The target was a DUF3303 domain-containing protein from Actinomycetes, possibly a single domain of it, with the sequence: MPLYLSLHQAPGLSVEEIAGNAPEVAQQVHATFRQLYVNTGSGFIVSVYEADDAKALEEEFERIGFPFDSINEIDFTQNAAELAEMVRQGDHV

The starting binder was a nanobody (VHH) with the sequence: QVQLQESGGGLVQAGGSLRLSCAASGYTSRIRAMGWYRQAPGKEREFVAAISNDGTPTYADSVKGRFTISRDNAKNTVYLQMNSLKPEDTAVYYCAAYASIGMKAYRYWGQGTQVTVSS

A model of the two together, with the target as the first chain:
């Protein structure tokens, strides 16, 4: 299932208001939740979801009440463990 | 339900100024912030500025130092003072209101007001 990184602007909302909809998000009707990143001072939010396509993710955002500015398909990721493994492999003599 | 009424758009020469206003009506008790987006022809709608209920402003980098957002909480009205206008500021400007109702965030839009900056 494709991975999407989405941008949201939510100025004036507290952490409790942004994160308080967790029961609805956990239902994952049209998309699967992965991660949320929030700057509460500016209201800048990045979300990461899996969905069949961008339209499915838009439907999920509408269902949970999470307005968005953009939805961006992601085709490559690397976490800290994967980076460390790549470095170990590159140390071969 | 929140209704937003914009005013103050128009035609102005480069280097000039305009002041936009937006008044919110209806169910305004849950509004947490108000602000402005803009959309130029052939481009996506982009964030311009917002101001929270406590008066904290946030600006897009492209307008910092030229635009000032303010609000009158008693009137549920937000103002955007646009100075040193450039042709690239030409767009339809949309008022936005941000609310939290239940556990859901809502963003309401005005109908837009045209700002045209001639060179």
């Amino acid at each position: 299932m494709p991975l999407y990184l989405s941008l949201h602007q939510a100025p004036g909302l507290s952490v409790e208001e942004i994160a308080g909809n967790a029961p609805e998000v956990a239902q994952q009707v049209h998309a699967t939740f992965r991660q949320l990143y929030v700057n509460t001072g500016s209201g800048f939010i990045v979300s990461v979801y899996e969905a069949d396509d961008a339209k499915a993710l838009e439907e999920e955002f509408e269902r949970i009440g999470f307005p968005f500015d953009s939805i961006n398909e992601i085709d490559f990721t690397q976490n800290a463990a994967e980076l460390a493994e790549m470095v170990r492999q590159g140390d071969h003599v | 339900q929140v209704q937003l009424q914009e005013s103050g758009g128009g035609l102005v020469q480069a280097g000039g100024s305009l002041r936009l206003s937006c008044a919110a009506s209806g169910y305004t008790s849950r509004i947490r912030a108000m602000g402005w987006y803009r959309q130029a022809p052939g481009k996506e709608r982009e964030f311009v500025a917002a101001i929270s209920n406590d008066g904290t402003p946030t600006y897009a980098d492209s307008v910092k130092g030229r635009f000032t957002i303010s609000r009158d909480n008693a009137k549920n009205t937000v103002y955007l003072q646009m100075n040193s206008l450039k042709p690239e500021d030409t767009a339809v400007y949309y008022c936005a209101a941000y609310a939290s109702i239940g556990m859901k965030a809502y963003r309401y839009w005005g109908q837009g007001t045209q700002v045209t900056v001639s060179s």

Residues were numbered sequentially along each chain, not by an antibody scheme. All structures and binding outcomes described here were computed, and none was measured.

The site comprised the target's Q9–L13 segment, a helix bearing E17, G20 and N21, a loop at S42, and the stretch from R63 to D69. In the starting model, binder A33, A50 and Y98 surrounded target P11, binder R32 formed a salt bridge with target E17, and framework residues Y37, F47 and T58 met target D69, Q9 and S42, respectively. From CDR3, S100 and M103 lay against the target helix, while K104, A105 and R107 ran along the target's R63–D69 stretch. Each design was compared with its parent, the best binder up to that point.

The M103L design was predicted to perform worse against the target than the parent. Binder M103 had rested on target G20 and N21, but the variant could not be placed with confidence, leaving its contacts unknown. Branched leucine may have fitted this helix surface less well than flexible methionine. M103 was kept.

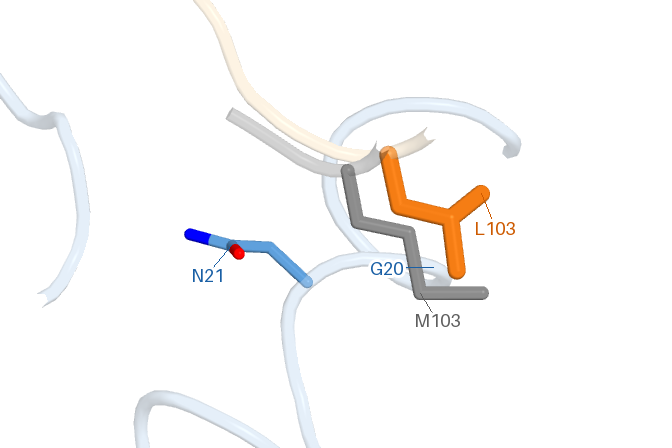
Binder substitution M103L beside target G20 and N21, with the old side chain in gray, the new one in orange and target residues in blue. Each close-up shows one of several predicted models, with close polar atoms joined by dashes; the discussion ignores those that don't recur across predictions.

With A33I, the binder was expected to bind far less tightly. A33, in CDR1, had packed against target P11, and no reliable pose emerged for the variant. Since binder A50 and Y98 met the same proline, there was probably little room for a larger, β-branched side chain. Alanine was retained.

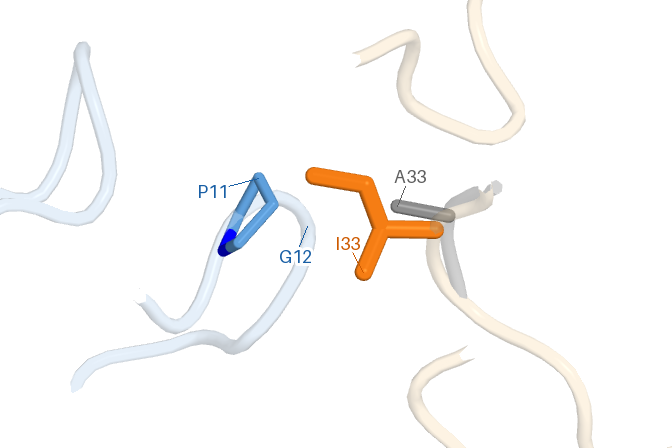
The A33I variant laid onto the parent's pose, with target P11 and G12.

Bearing S100N, the binder was predicted to bind less strongly, and the parent stood. S100, in CDR3, had lain against target E17. Asparagine is also polar, though larger, but its placement was too uncertain for contacts to explain the decline.

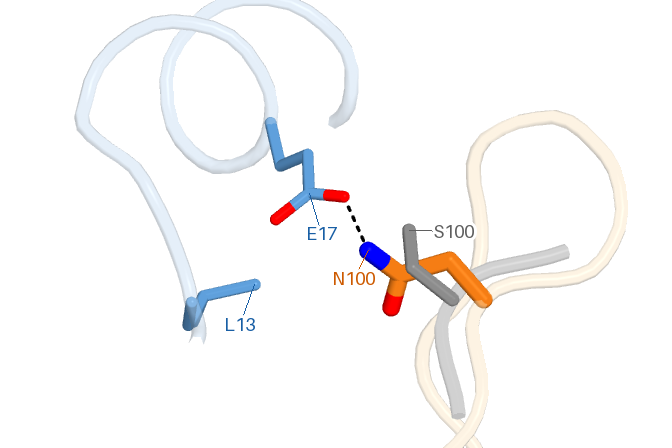
Binder substitution S100N with target L13 and E17.

Computed affinity after K104H was greatly reduced. K104, in CDR3, had hydrogen-bonded to the backbone of target R63 while lying along target I64 and G65. The variant gave no dependable pose, but a short, rigid and mostly neutral histidine plausibly could not reproduce lysine's reach to that backbone. The substitution was dropped.

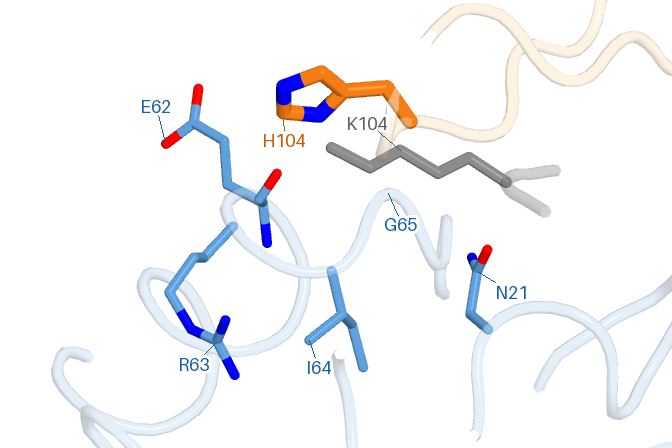
Binder substitution K104H with target N21 and E62–G65.

Next to the parent, the A105F design was predicted to bind better. A105, in CDR3, had made a backbone-to-backbone hydrogen bond with target G65. Phenylalanine preserved it and added packing against target L13 and P67, suggesting that the ring covered nonpolar surface beyond the reach of a methyl group. This apparently outweighed the loss of binder R32's contacts with target G12 and L13, and of binder S100's with target E17. A105F was carried forward.

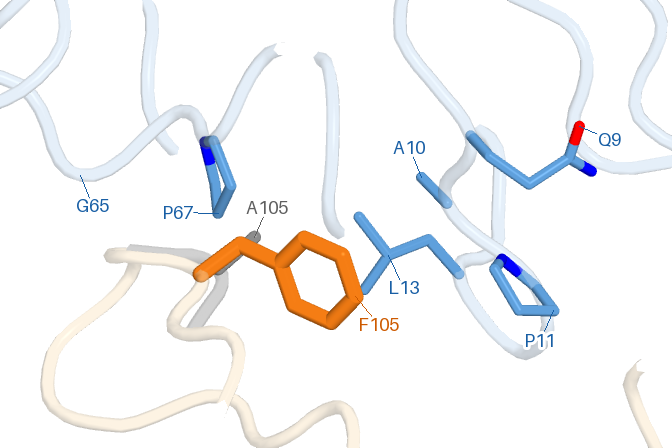
Binder substitution A105F with target Q9–P11, L13, G65 and P67.

Modelled binding was essentially unaffected by S100V. In the new parent, binder S100 had no persistent target contact, and valine only grazed target L13 and E17. Elsewhere, binder Y37 ceased to pack against target D69. A small side chain seemed to contribute little here, whether polar or not, and serine stayed.

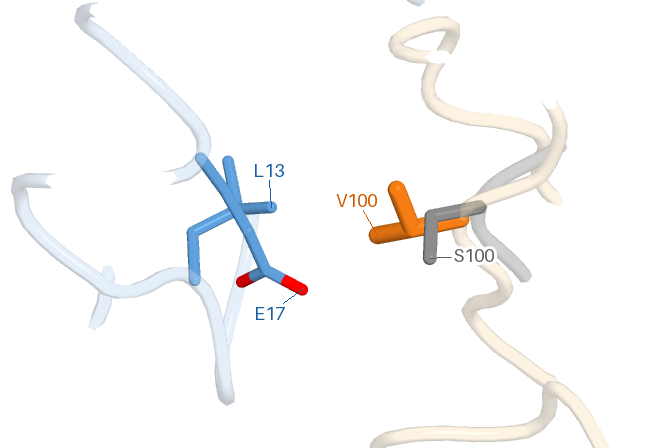
Binder substitution S100V with target L13 and E17.

The K104A design was predicted to perform far worse than the parent. Alanine lost the hydrogen bond to the backbone of target R63 and scarcely reached target I64 and G65. Both the amine and the long aliphatic stem of lysine had been removed, so either could have mattered. Lysine was retained.

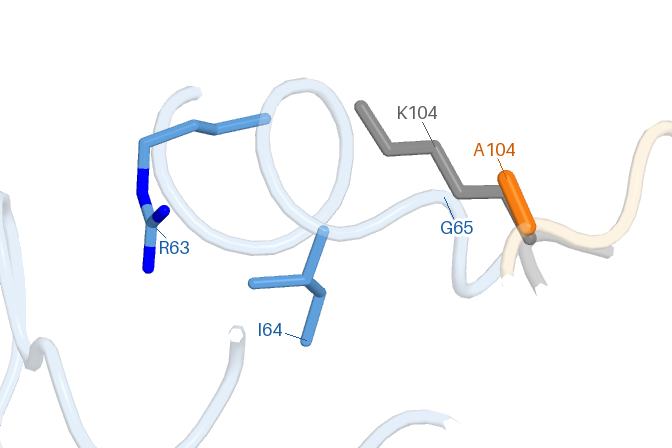
Binder substitution K104A with target R63, I64 and G65.

With R30S, the binder was expected to bind more tightly. Neither arginine nor serine at this CDR1 position made a stable target contact, so direct interactions did not explain the gain. Elsewhere, binder R32, Y98 and F105 gained packing against target G12, Q9 and F66, respectively, while binder Y37 lost its packing against target D69. The effect may have been indirect, through a small adjustment of the loops. R30S joined A105F in the parent.

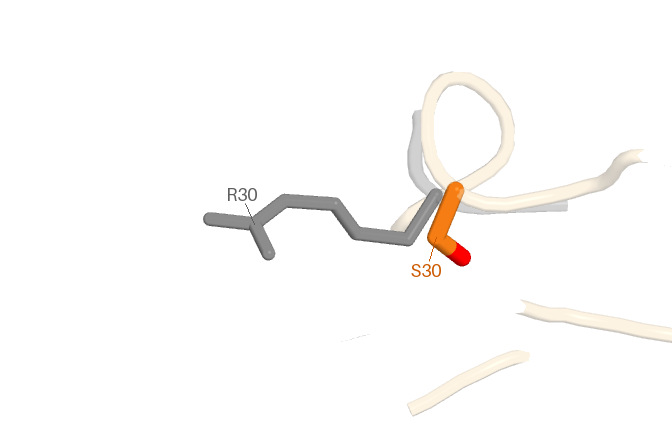
Binder substitution R30S, with no target residue close enough to be drawn.

Bearing K104P, the binder was predicted to bind much less strongly, and the design was set aside. No trustworthy pose was obtained. Proline has no donor to replace lysine's hydrogen bond to the backbone of target R63, and its ring might also have distorted CDR3 just where binder F105 paired with target G65.

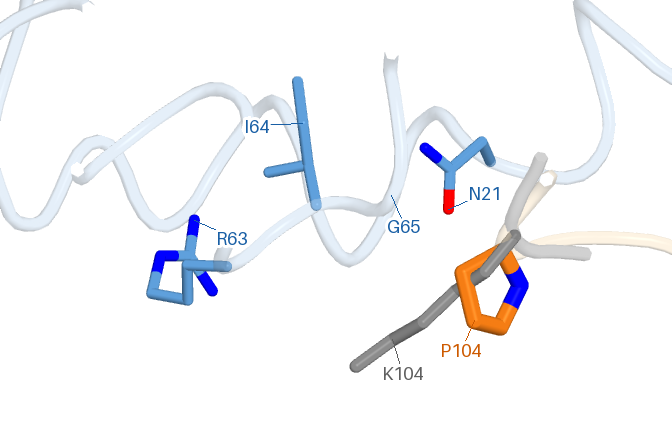
Binder substitution K104P with target N21 and R63–G65.

Computed affinity after S100N, now made in the R30S/A105F parent, was about the same. Binder S100 had only brushed target L13 and E17, whereas asparagine hydrogen-bonded to that glutamate. The new bond may have done little more than replace bonds to water, and serine was kept. Since the same substitution had been unfavorable in the starting binder, its effect appeared to depend on the surrounding sequence.

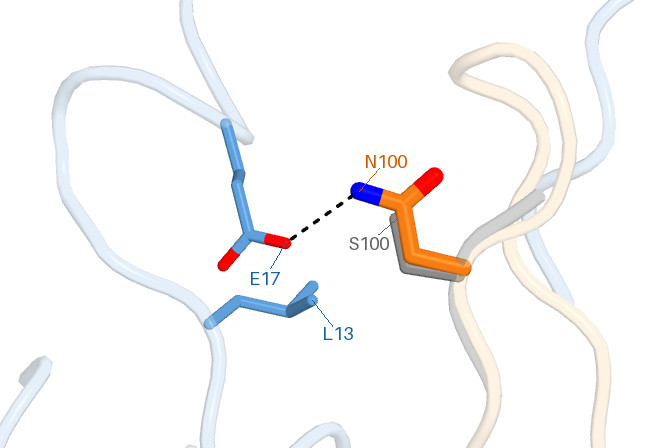
Binder substitution S100N beside target L13 and E17.

Next to the parent, the R107I design was predicted to bind far worse. R107, in CDR3, had formed a salt bridge with target D69, hydrogen-bonded to the backbone of target Q9 and rested on target P67. Isoleucine kept only the proline contact, implying that nonpolar packing could not make up for the charge and hydrogen bonding of the guanidinium group. Arginine was retained.

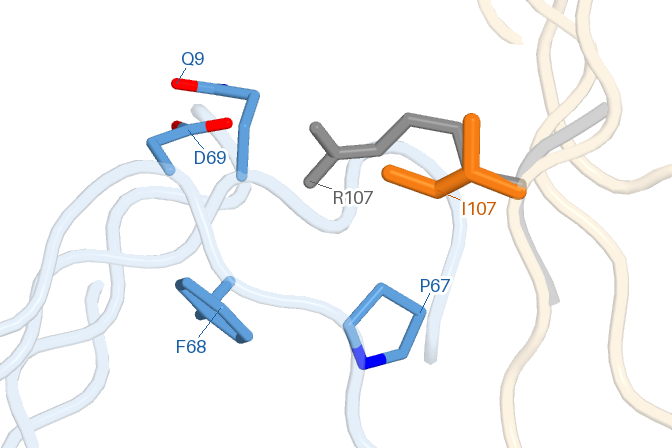
Binder substitution R107I with target Q9 and P67–D69.

Modelled binding suffered with K104I, and the parent was unchanged. Isoleucine still lay against target G65 but lost lysine's contact with target I64 and its hydrogen bond to the backbone of target R63. The decline was milder than those seen with histidine, alanine or proline, perhaps because a sizeable aliphatic group partly stood in for the lysine stem.

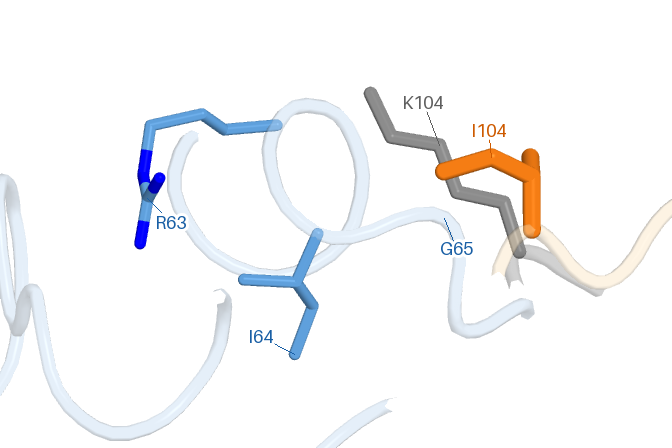
Binder substitution K104I with target R63, I64 and G65.

The R107Y design was predicted to perform far worse than the parent and was not kept. Its pose was too uncertain to assign contacts. Tyrosine can donate a hydrogen bond but, like isoleucine, is uncharged, so both results were consistent with a need for the salt bridge to target D69.

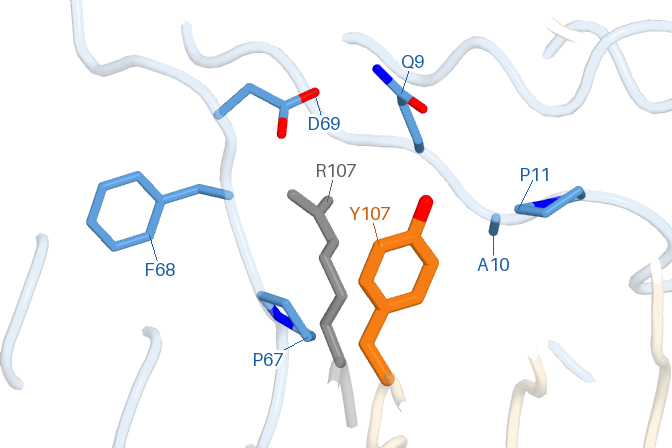
Binder substitution R107Y with target Q9–P11 and P67–D69.

With M103Y, the binder was expected to bind more tightly. In this parent, binder M103 had touched only target G20. Tyrosine spread across target E17, G20 and N21 and added a backbone hydrogen bond to that asparagine. Glycine leaves a shallow patch on a helix, which a flat ring could plausibly cover better than methionine or the branched leucine tried earlier. M103Y was carried forward.

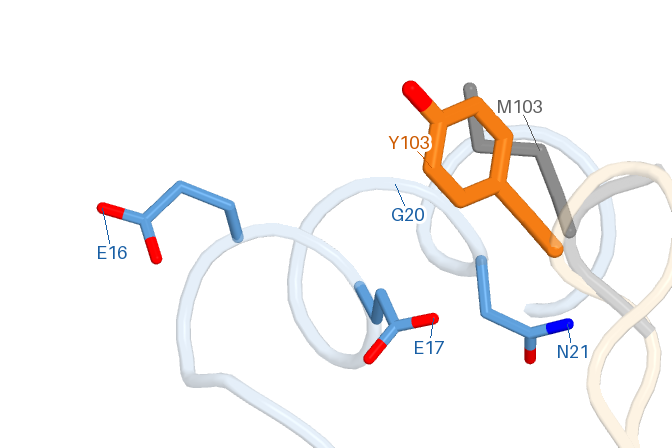
Binder substitution M103Y with target E16, E17, G20 and N21.

Bearing S100Y, the binder was predicted to bind far less strongly. Binder S100 had by then formed a hydrogen bond with target E17, whereas tyrosine packed against that residue and bonded to its backbone. Binder Y103 lost its own contact with target E17, and binder F105 gained one with target P67. Binder R32 shifted from target G12 to L13, and the hydrogen bond from binder R107 moved from the backbone of target Q9 to that of target F68. The bulky ring probably competed with binder Y103 for space and unsettled the wider interface. Serine remained.

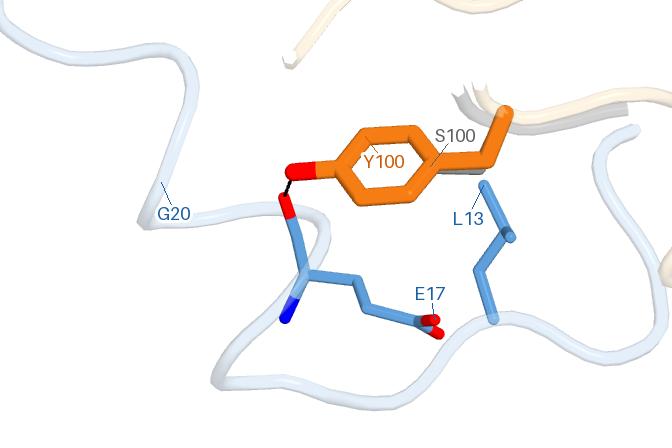
Binder substitution S100Y with target L13, E17 and G20.

Modelled binding improved with Y98F. Y98, in CDR3, had contacted target Q9 and P11, and phenylalanine kept only the proline contact, while binder T58 gained a hydrogen bond to the backbone of target S42. The tyrosine hydroxyl had made no hydrogen bond to the target, so its removal may have spared the cost of burying a polar group, although the contacts did not establish this. Y98F was adopted.

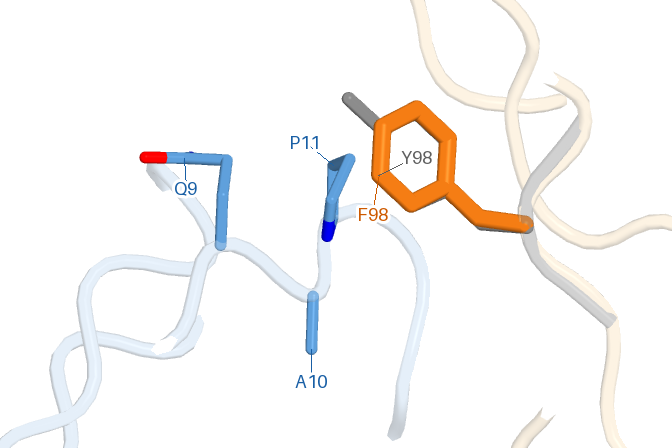
Binder substitution Y98F with target Q9, A10 and P11.

The best design overall, R30S/Y98F/M103Y/A105F, had a confidently modelled interface and was predicted to bind far better than the starting nanobody. Its sequence was: QVQLQESGGGLVQAGGSLRLSCAASGYTSSIRAMGWYRQAPGKEREFVAAISNDGTPTYADSVKGRFTISRDNAKNTVYLQMNSLKPEDTAVYYCAAFASIGYKFYRYWGQGTQVTVSS

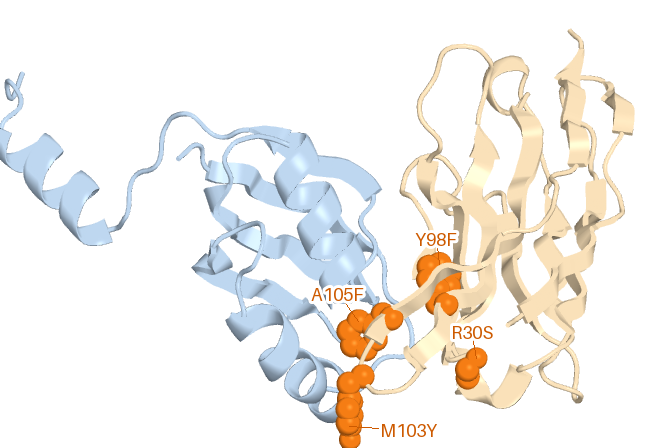
The whole final complex, with the target in pale blue, the binder in pale orange and side chains that differ from the start as orange spheres.

Taken together, the predictions favored a CDR3 that combined two long, basic side chains with well-placed aromatic rings. Binder K104 reached the backbone of target R63 and, in the final model, lay along target E24, I64 and G65, while binder R107 paired with target D69. Every replacement tried at either position lowered predicted binding. Rings were preferred at binder positions 98, 103 and 105: phenylalanine against target P11, tyrosine over the helix at target G20, and phenylalanine among target L13, E17, N21 and F66, with its backbone bond to target G65 intact. Serine was preferred to arginine at binder position 30, outside the contact surface. The salt bridge from binder R32 to target E17 and the framework contacts were present in both the starting and final models but were not tested by substitution.

The predictions also favored keeping binder positions 33 and 100 small, with alanine beside target P11 and serine beside target E17. They argued against isoleucine at binder position 33, a large ring at 100, leucine at 103, and giving up the long, positively charged side chains at 104 and 107.